The target, a phosphotyrosine protein phosphatase I domain-containing protein from Clostridiaceae: MIGCLERFEEYRIMDQIIFVCTGNTCRSPMAEGLFRALDGEARTGLTAQSAGLFAHDGLPASENAVKAAAELGADLSQHHARQLTPEMAKEAKYLVCMTAAHYDRLVEALPWAEDKVFTLSPVDVADPFGGDLATYRACAAQLKDAVGALIGNLEKGRA

The starting binder, a nanobody: QVQLVESGGGLVQAGGTLKLSCAASGSISDFNRMAWYRQAPGKQRELVASITSNGTTNYADSVKGRFTISKDNAENTLYLRMNSLKPEDTAVYYCKARNGYGILSDKYWGQGTQVTVSS

Backbone model:
Amino acid sequence: MIGCLERFEEYRIMDQIIFVCTGNTCRSPMAEGLFRALDGEARTGLTAQSAGLFAHDGLPASENAVKAAAELGADLSQHHARQLTPEMAKEAKYLVCMTAAHYDRLVEALPWAEDKVFTLSPVDVADPFGGDLATYRACAAQLKDAVGALIGNLEKGRA
Amino acid sequence: QVQLVESGGGLVQAGGTLKLSCAASGSISDFNRMAWYRQAPGKQRELVASITSNGTTNYADSVKGRFTISKDNAENTLYLRMNSLKPEDTAVYYCKARNGYGILSDKYWGQGTQVTVSS
């Protein structure tokens, strides 16, 4: 009985990591997909999601993001953009921003969430929007390295 | 391990002024961000003001123009000057510091100091 309640509470509070950028069509979908492609969900016990600070719900990932991520083993073909909501932030265990500016904006909007808001890496991930495929490939490579380091850090924190 | 200790709270009449201090046991120049939070009974903890290592400040709308956050790196102390206090400012005030924005960055909280504003 008690063990069932603990498992129910753990299941009900599914641990999520949400990658956050502006529009949720370029950087954060690639980060989400790369997290999965690097086996991050099994390695960390977190379910990967992504959202935008100013997203148009339902938009697909940009064509170049889909192509660049696919070259690295991440499938974004079914991605649909969504606006980050306070309810999503409450449910998330971690909110991981692509830039320091995203971090500041998110904390200003949802100050109670600051303890779970982080940046992906010390180096901002520049917005590839409007760039060519080579620009998206460089962004995806940067994201793969940063997401790989994040997964490693999360594994150490679990130990 | 850095400890943060708040002081300067107390009872004050509406319209009054208080200055909160947060003394750190180590160097505050190593923190990327320091902040004051507050929590009133039955409410969620809320950000009041923050300051970055470069001196950039941010304030909650409810305190903008009345409160001033500052720090003194030589004294390893964070301050909150609170002017024109209102009963709605009644809360426990907490000092917080972070040494980075990454997921393994250290976060430090003080134990809090009570501020009570009487009408």

The site combines a helical stretch of the target, rich in acidic residues, with strand residues such as Phe118 and Thr119 and nearby leucines. The nanobody reaches it largely through CDR3. Numbering is sequential along each chain, not by an antibody scheme. Every structure and binding outcome here is computed, not measured.

Each round mutates the template, the best nanobody so far. Mutated residues are always the binder's, and the residues they touch are the target's.

## Round 1

Q: CDR2's Asn58 rests on Glu108. In CDR3, Tyr101 touches Tyr103 and Thr119, while Ile103 nestles against Tyr94, Phe118, Leu150 and Leu154. Is Asn58Asp + Tyr101Lys + Ile103Gln predicted to bind more tightly or more loosely than the template?

A: More loosely, with no reliable pose. Placing an acid beside Glu108 and a polar group in a greasy patch could each hurt.

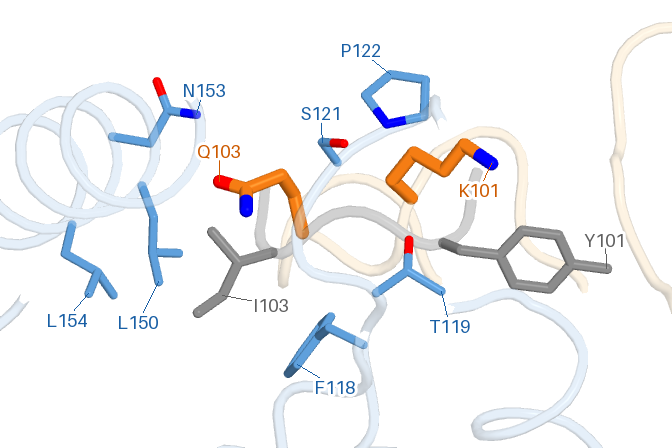
Ile103Gln and Tyr101Lys overlaid on the template's pose near target Phe118, Thr119 and Leu154, with old side chains gray, new ones orange and target residues blue. These views use one predicted model apiece and draw its polar contacts as dashes; the text follows the consensus of the predictions, so the two can differ.

## Round 2

Q: CDR1's Arg33 forms salt bridges with Asp104 and Glu114, and CDR3's Lys96 with Glu114 and Asp115. Arg98 hydrogen-bonds to Tyr103 and Val117's backbone. Does Arg33Asn + Lys96Tyr + Arg98Met tighten or loosen modelled binding?

A: It loosens it, by the look of it, and placement becomes uncertain. Removing three positive charges from an acidic interface is the likely cause.

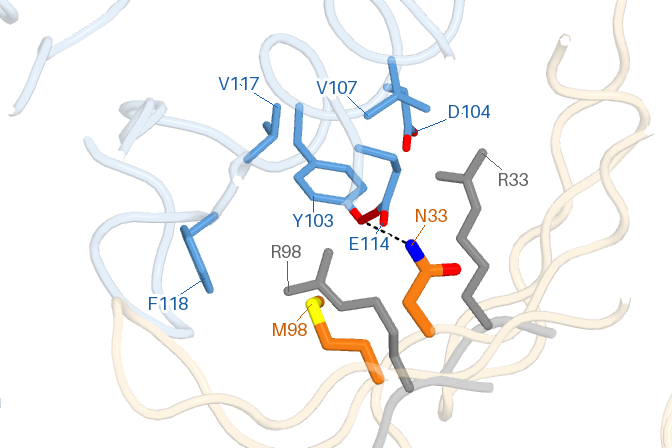
Arg98Met and Arg33Asn near target Tyr103, Asp104 and Glu114.

## Round 3

Q: Ile103 sits against Tyr94, Phe118, Leu150 and Leu154. Is predicted binding lost with Ile103Leu?

A: No, it's roughly preserved, and the template stays. Leucine misses Leu150 but keeps the other partners, suggesting the patch accepts either hydrophobic shape.

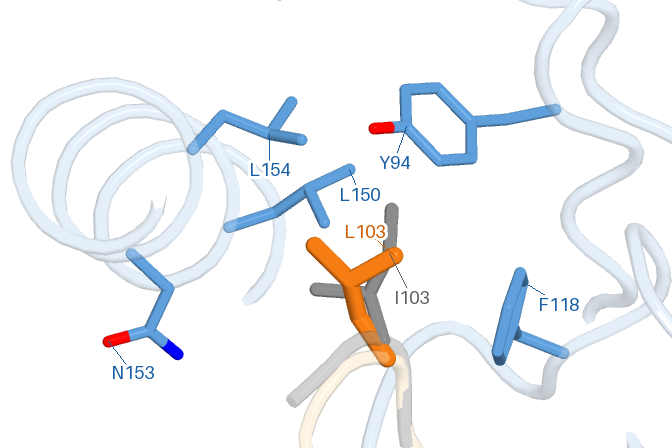
Ile103Leu among target Tyr94, Phe118, Leu150 and Leu154.

## Round 4

Q: Tyr101 lies against Tyr103 and Thr119, with a backbone-to-backbone hydrogen bond to the latter. Is Tyr101Arg predicted to be affinity-enhancing, affinity-reducing or neutral?

A: Affinity-enhancing, and it joins the template. Arginine keeps those contacts, reaches Ala100 and forms a salt bridge with Asp104. Its long stem apparently replaces the ring's packing while its tip adds a charge pair. The binder's Arg98 also gains contacts with Phe118 and Glu114's backbone.

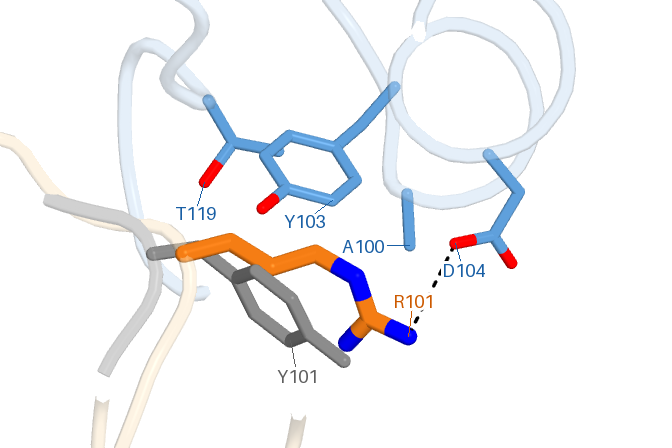
Tyr101Arg beside target Ala100, Tyr103, Asp104 and Thr119.

## Round 5

Q: Arg33 and Arg101 both pair with Asp104, and Arg33 also leans on Glu114. Would Arg33Leu + Arg101His be expected to disrupt binding?

A: Yes, predicted binding weakens and no dependable pose emerges. Leucine is uncharged and histidine mostly so, probably leaving the target's Asp104 without a partner.

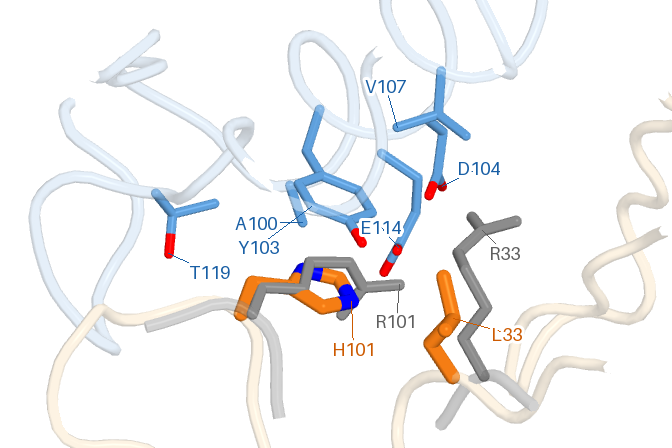
Arg101His and Arg33Leu near target Tyr103, Asp104 and Glu114.

## Round 6

Q: Ile103 still touches Tyr94, Phe118, Leu150 and Leu154. With Arg101 in the template, does Ile103Leu make a tighter or looser predicted binder?

A: Neither, so it is not kept. Leucine trades Leu150 for Ala159, apparently an even exchange of hydrophobic contacts.

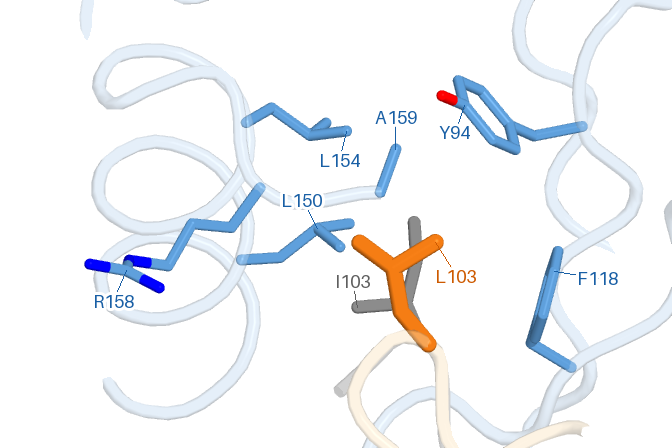
Ile103Leu with target Tyr94, Phe118, Leu154 and Ala159.

## Round 7

Q: CDR2's Thr56 has no lasting contact, CDR3's Gly102 grazes Phe118 and Thr119, and Ile103 occupies its hydrophobic patch. With Thr56Lys + Gly102Thr + Ile103Leu, is modelled binding tightened or loosened?

A: Tightened, it seems, and all three carry forward. Lys56 forms a salt bridge with Glu108, Thr102 settles against Ser121 and Pro122, and Leu103 holds Tyr94, Phe118 and Leu154. Since Ile103Leu alone was neutral, the gain probably comes from one or both of the others.

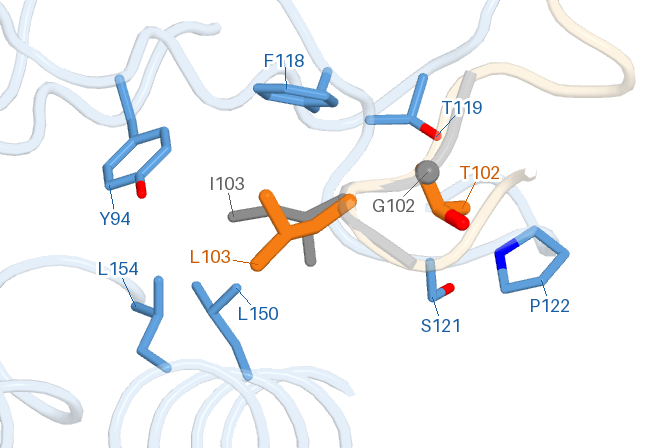
Ile103Leu and Gly102Thr near target Phe118, Ser121, Pro122 and Leu154.

## Round 8

Q: Arg101 pairs with Asp104 and touches Ala100, Tyr103 and Thr119, while CDR3's Lys107 brushes Asp115 and Phe118. Is predicted binding lost with Arg101Glu + Lys107His?

A: Yes, it declines sharply, leaving no trustworthy pose. Glutamate would repel the target's Asp104, though Lys107His may contribute too.

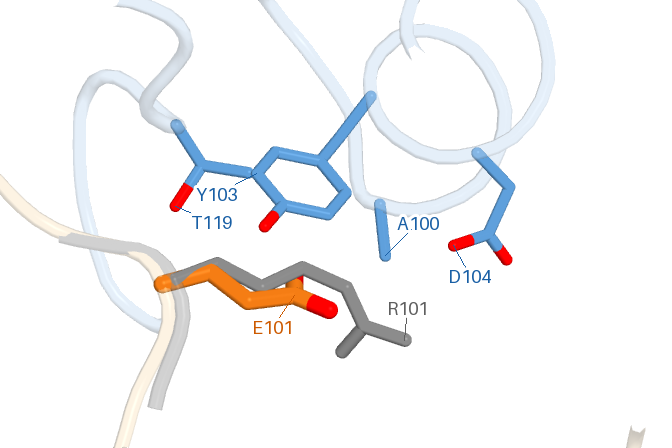
Arg101Glu near target Ala100, Tyr103, Asp104 and Thr119.

## Round 9

Q: In CDR3, Asn99 has no regular partner and Leu104 touches Asn153. How does the prediction classify Asn99Ser + Leu104Phe?

A: Affinity-enhancing, and both enter the template. Phe104 keeps Asn153 and adds Leu150, while Ser99 finds no partner. The larger ring plausibly covers more hydrophobic surface, but neither mutation is tested alone.

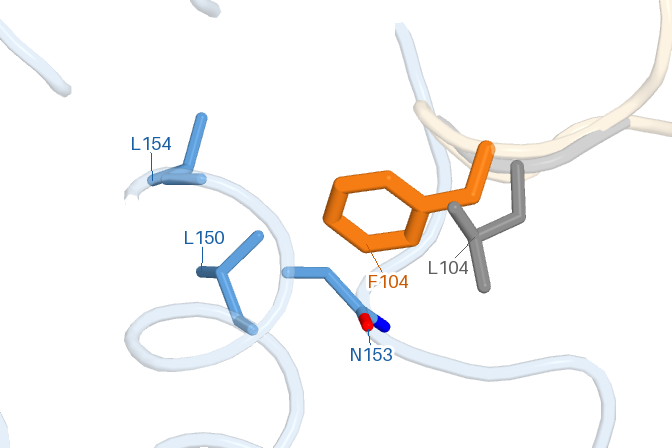
Leu104Phe beside target Leu150, Asn153 and Leu154.

## Round 10

Q: Asn58 now only skims Val107, Glu108 and Pro111. Would Asn58Leu disrupt modelled binding?

A: No, it enhances it and is kept. Leucine packs against Val107 and Glu108, probably suiting the valine and the glutamate's carbon stem better than an amide does. Elsewhere, the binder's Phe104 picks up Leu154, and Arg98 loses its bond to Glu114's backbone.

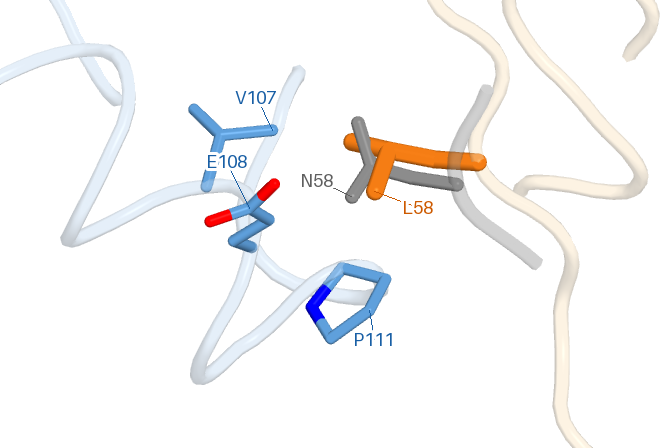
Asn58Leu beside target Val107, Glu108 and Pro111.

## Round 11

Q: Thr102 rests on Ser121 and Pro122. Relative to the template, is Thr102Asn a tighter or looser predicted binder?

A: Looser. Asparagine hydrogen-bonds to the backbones of Thr119 and Leu120 but gives up the loop packing. New hydrogen bonds must displace water, and these apparently don't repay the lost fit.

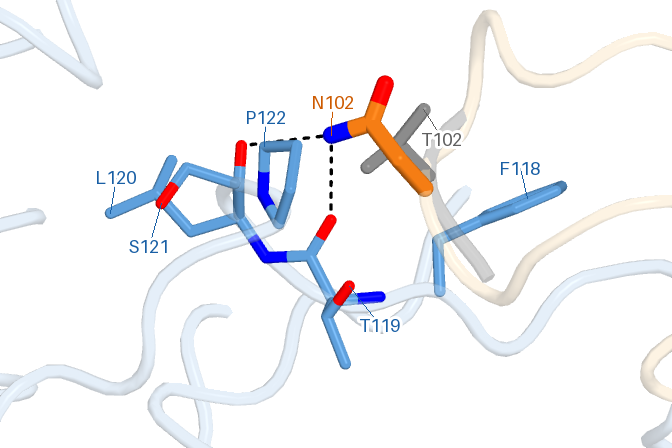
Thr102Asn near target Thr119, Leu120, Ser121 and Pro122.

## Round 12

Q: Arg33 hydrogen-bonds to Tyr103 and touches Glu114, and Arg101 keeps its packing and Asp104 salt bridge. CDR2's Tyr59 grazes Pro111, and Lys107 grazes Asp115. Does Arg33Leu + Tyr59Leu + Arg101Gly + Lys107Pro tighten or loosen computed binding?

A: It loosens it greatly, with no convincing pose. Three positive charges vanish, and glycine and proline may reshape CDR3, so no single cause stands out.

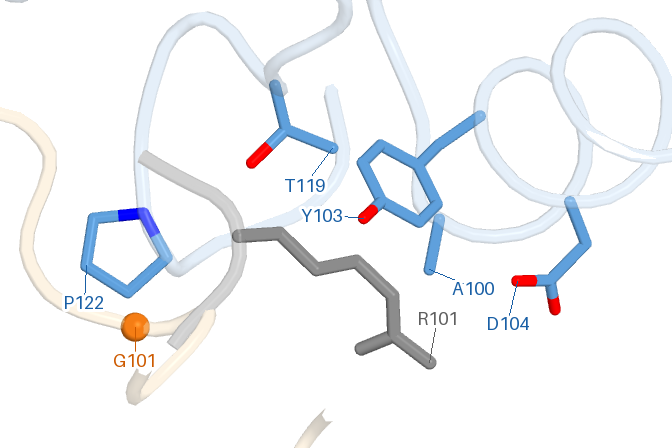
Arg101Gly overlaid on the template's pose near target Tyr103, Asp104 and Thr119.

## Round 13

Q: Arg33 contacts Tyr103 and Glu114, while Lys96 pairs with Glu114 and Asp115. Is predicted binding lost with Arg33Thr + Lys96Phe?

A: Yes, it falls steeply. Thr33 hardly reaches Glu114, and Phe96 has no consistent partner. The framework's Leu47 now touches Glu114, but a hydrocarbon presumably cannot replace the lost salt bridges.

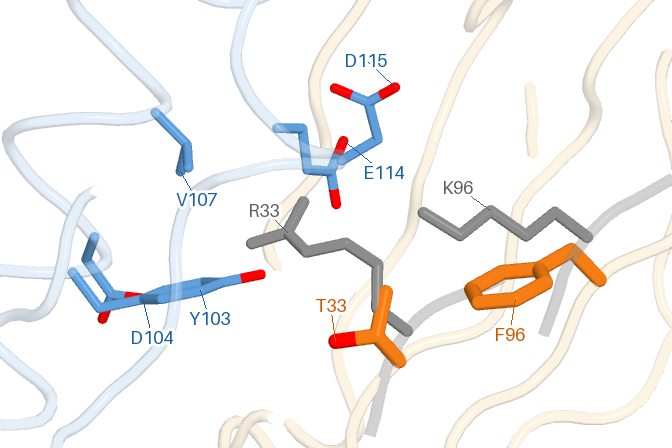
Arg33Thr and Lys96Phe near target Tyr103, Glu114 and Asp115.

## Round 14

Q: CDR1's Asn32 brushes Tyr103, Arg98 lies on Phe118, Thr102 meets Ser121 and Pro122, and Leu103 touches Tyr94, Phe118 and Leu154. Which predicted category fits Asn32Leu + Arg98Lys + Thr102Ser + Leu103Asp?

A: Strongly affinity-reducing, with no settled pose. Burying aspartate in a hydrophobic patch is a likely cost, though the other three mutations may share the blame.

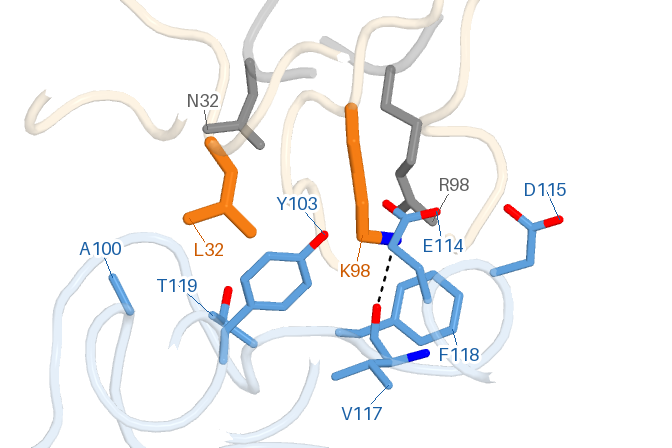
Arg98Lys and Asn32Leu near target Tyr103, Glu114 and Phe118.

## Round 15

Q: Ser53 and Thr57 in CDR2, and Ser105 and Asp106 in CDR3, make no sustained target contact. Would Ser53Arg + Thr57Pro + Ser105Asp + Asp106Pro disrupt predicted binding?

A: No, it improves, and all four are kept. None of them contacts the target steadily, so their own contacts don't explain the gain. The binder's Asn32 gains a hydrogen bond to Tyr103, and Arg98 regains Glu114's backbone. Perhaps the prolines stiffen the loops.

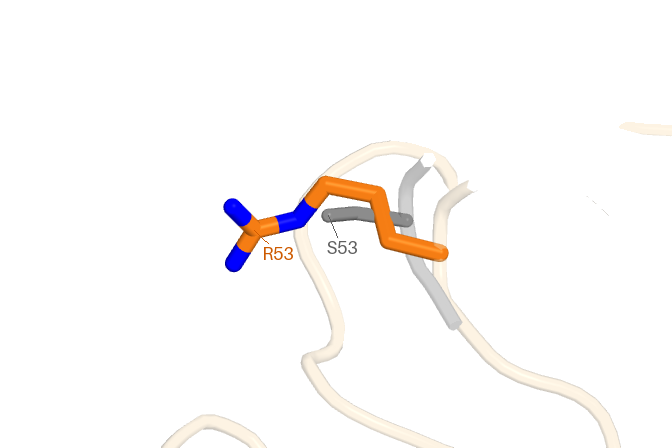
Ser53Arg, with no target residue close enough to be drawn.

## What the target wants

The round 15 design is the best overall, with a confidently modelled interface and far better predicted binding than the start: QVQLVESGGGLVQAGGTLKLSCAASGSISDFNRMAWYRQAPGKQRELVASITRNGKPLYADSVKGRFTISKDNAENTLYLRMNSLKPEDTAVYYCKARSGRTLFDPKYWGQGTQVTVSS

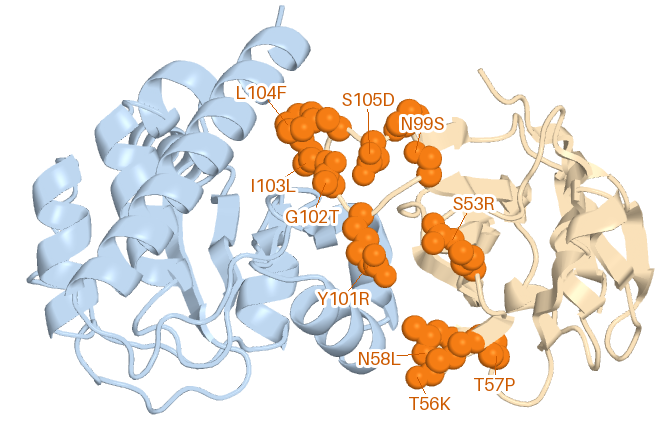
The final complex, with the target pale blue, the binder pale orange and side chains that differ from the start as orange spheres.

The predictions favor positive side chains facing the target's acids: Lys56 at Glu108, Lys96 at Glu114 and Asp115, Arg98 at Glu114, and Lys107 at Asp115. They also favor arginine at binder position 101, which retains its packing and backbone bond to Thr119, although its Asp104 salt bridge is absent from the final model. Arg33 and the framework's Tyr37 and Leu47 engage the region around target Pro111 and Glu114 throughout the starting and final interfaces.

The remaining key positions favor close packing: leucine at binder position 58 against Val107, threonine at 102 against Ser121 and Pro122, and leucine or isoleucine at 103 with phenylalanine at 104 over the patch around Phe118, Leu150 and Leu154.

The predictions disfavor asparagine at binder position 102. On evidence from combined mutations only, they also argue against removing the charges at 33, 96, 98 or 101, placing acids at 58 or 101, and putting polar or charged side chains at 103.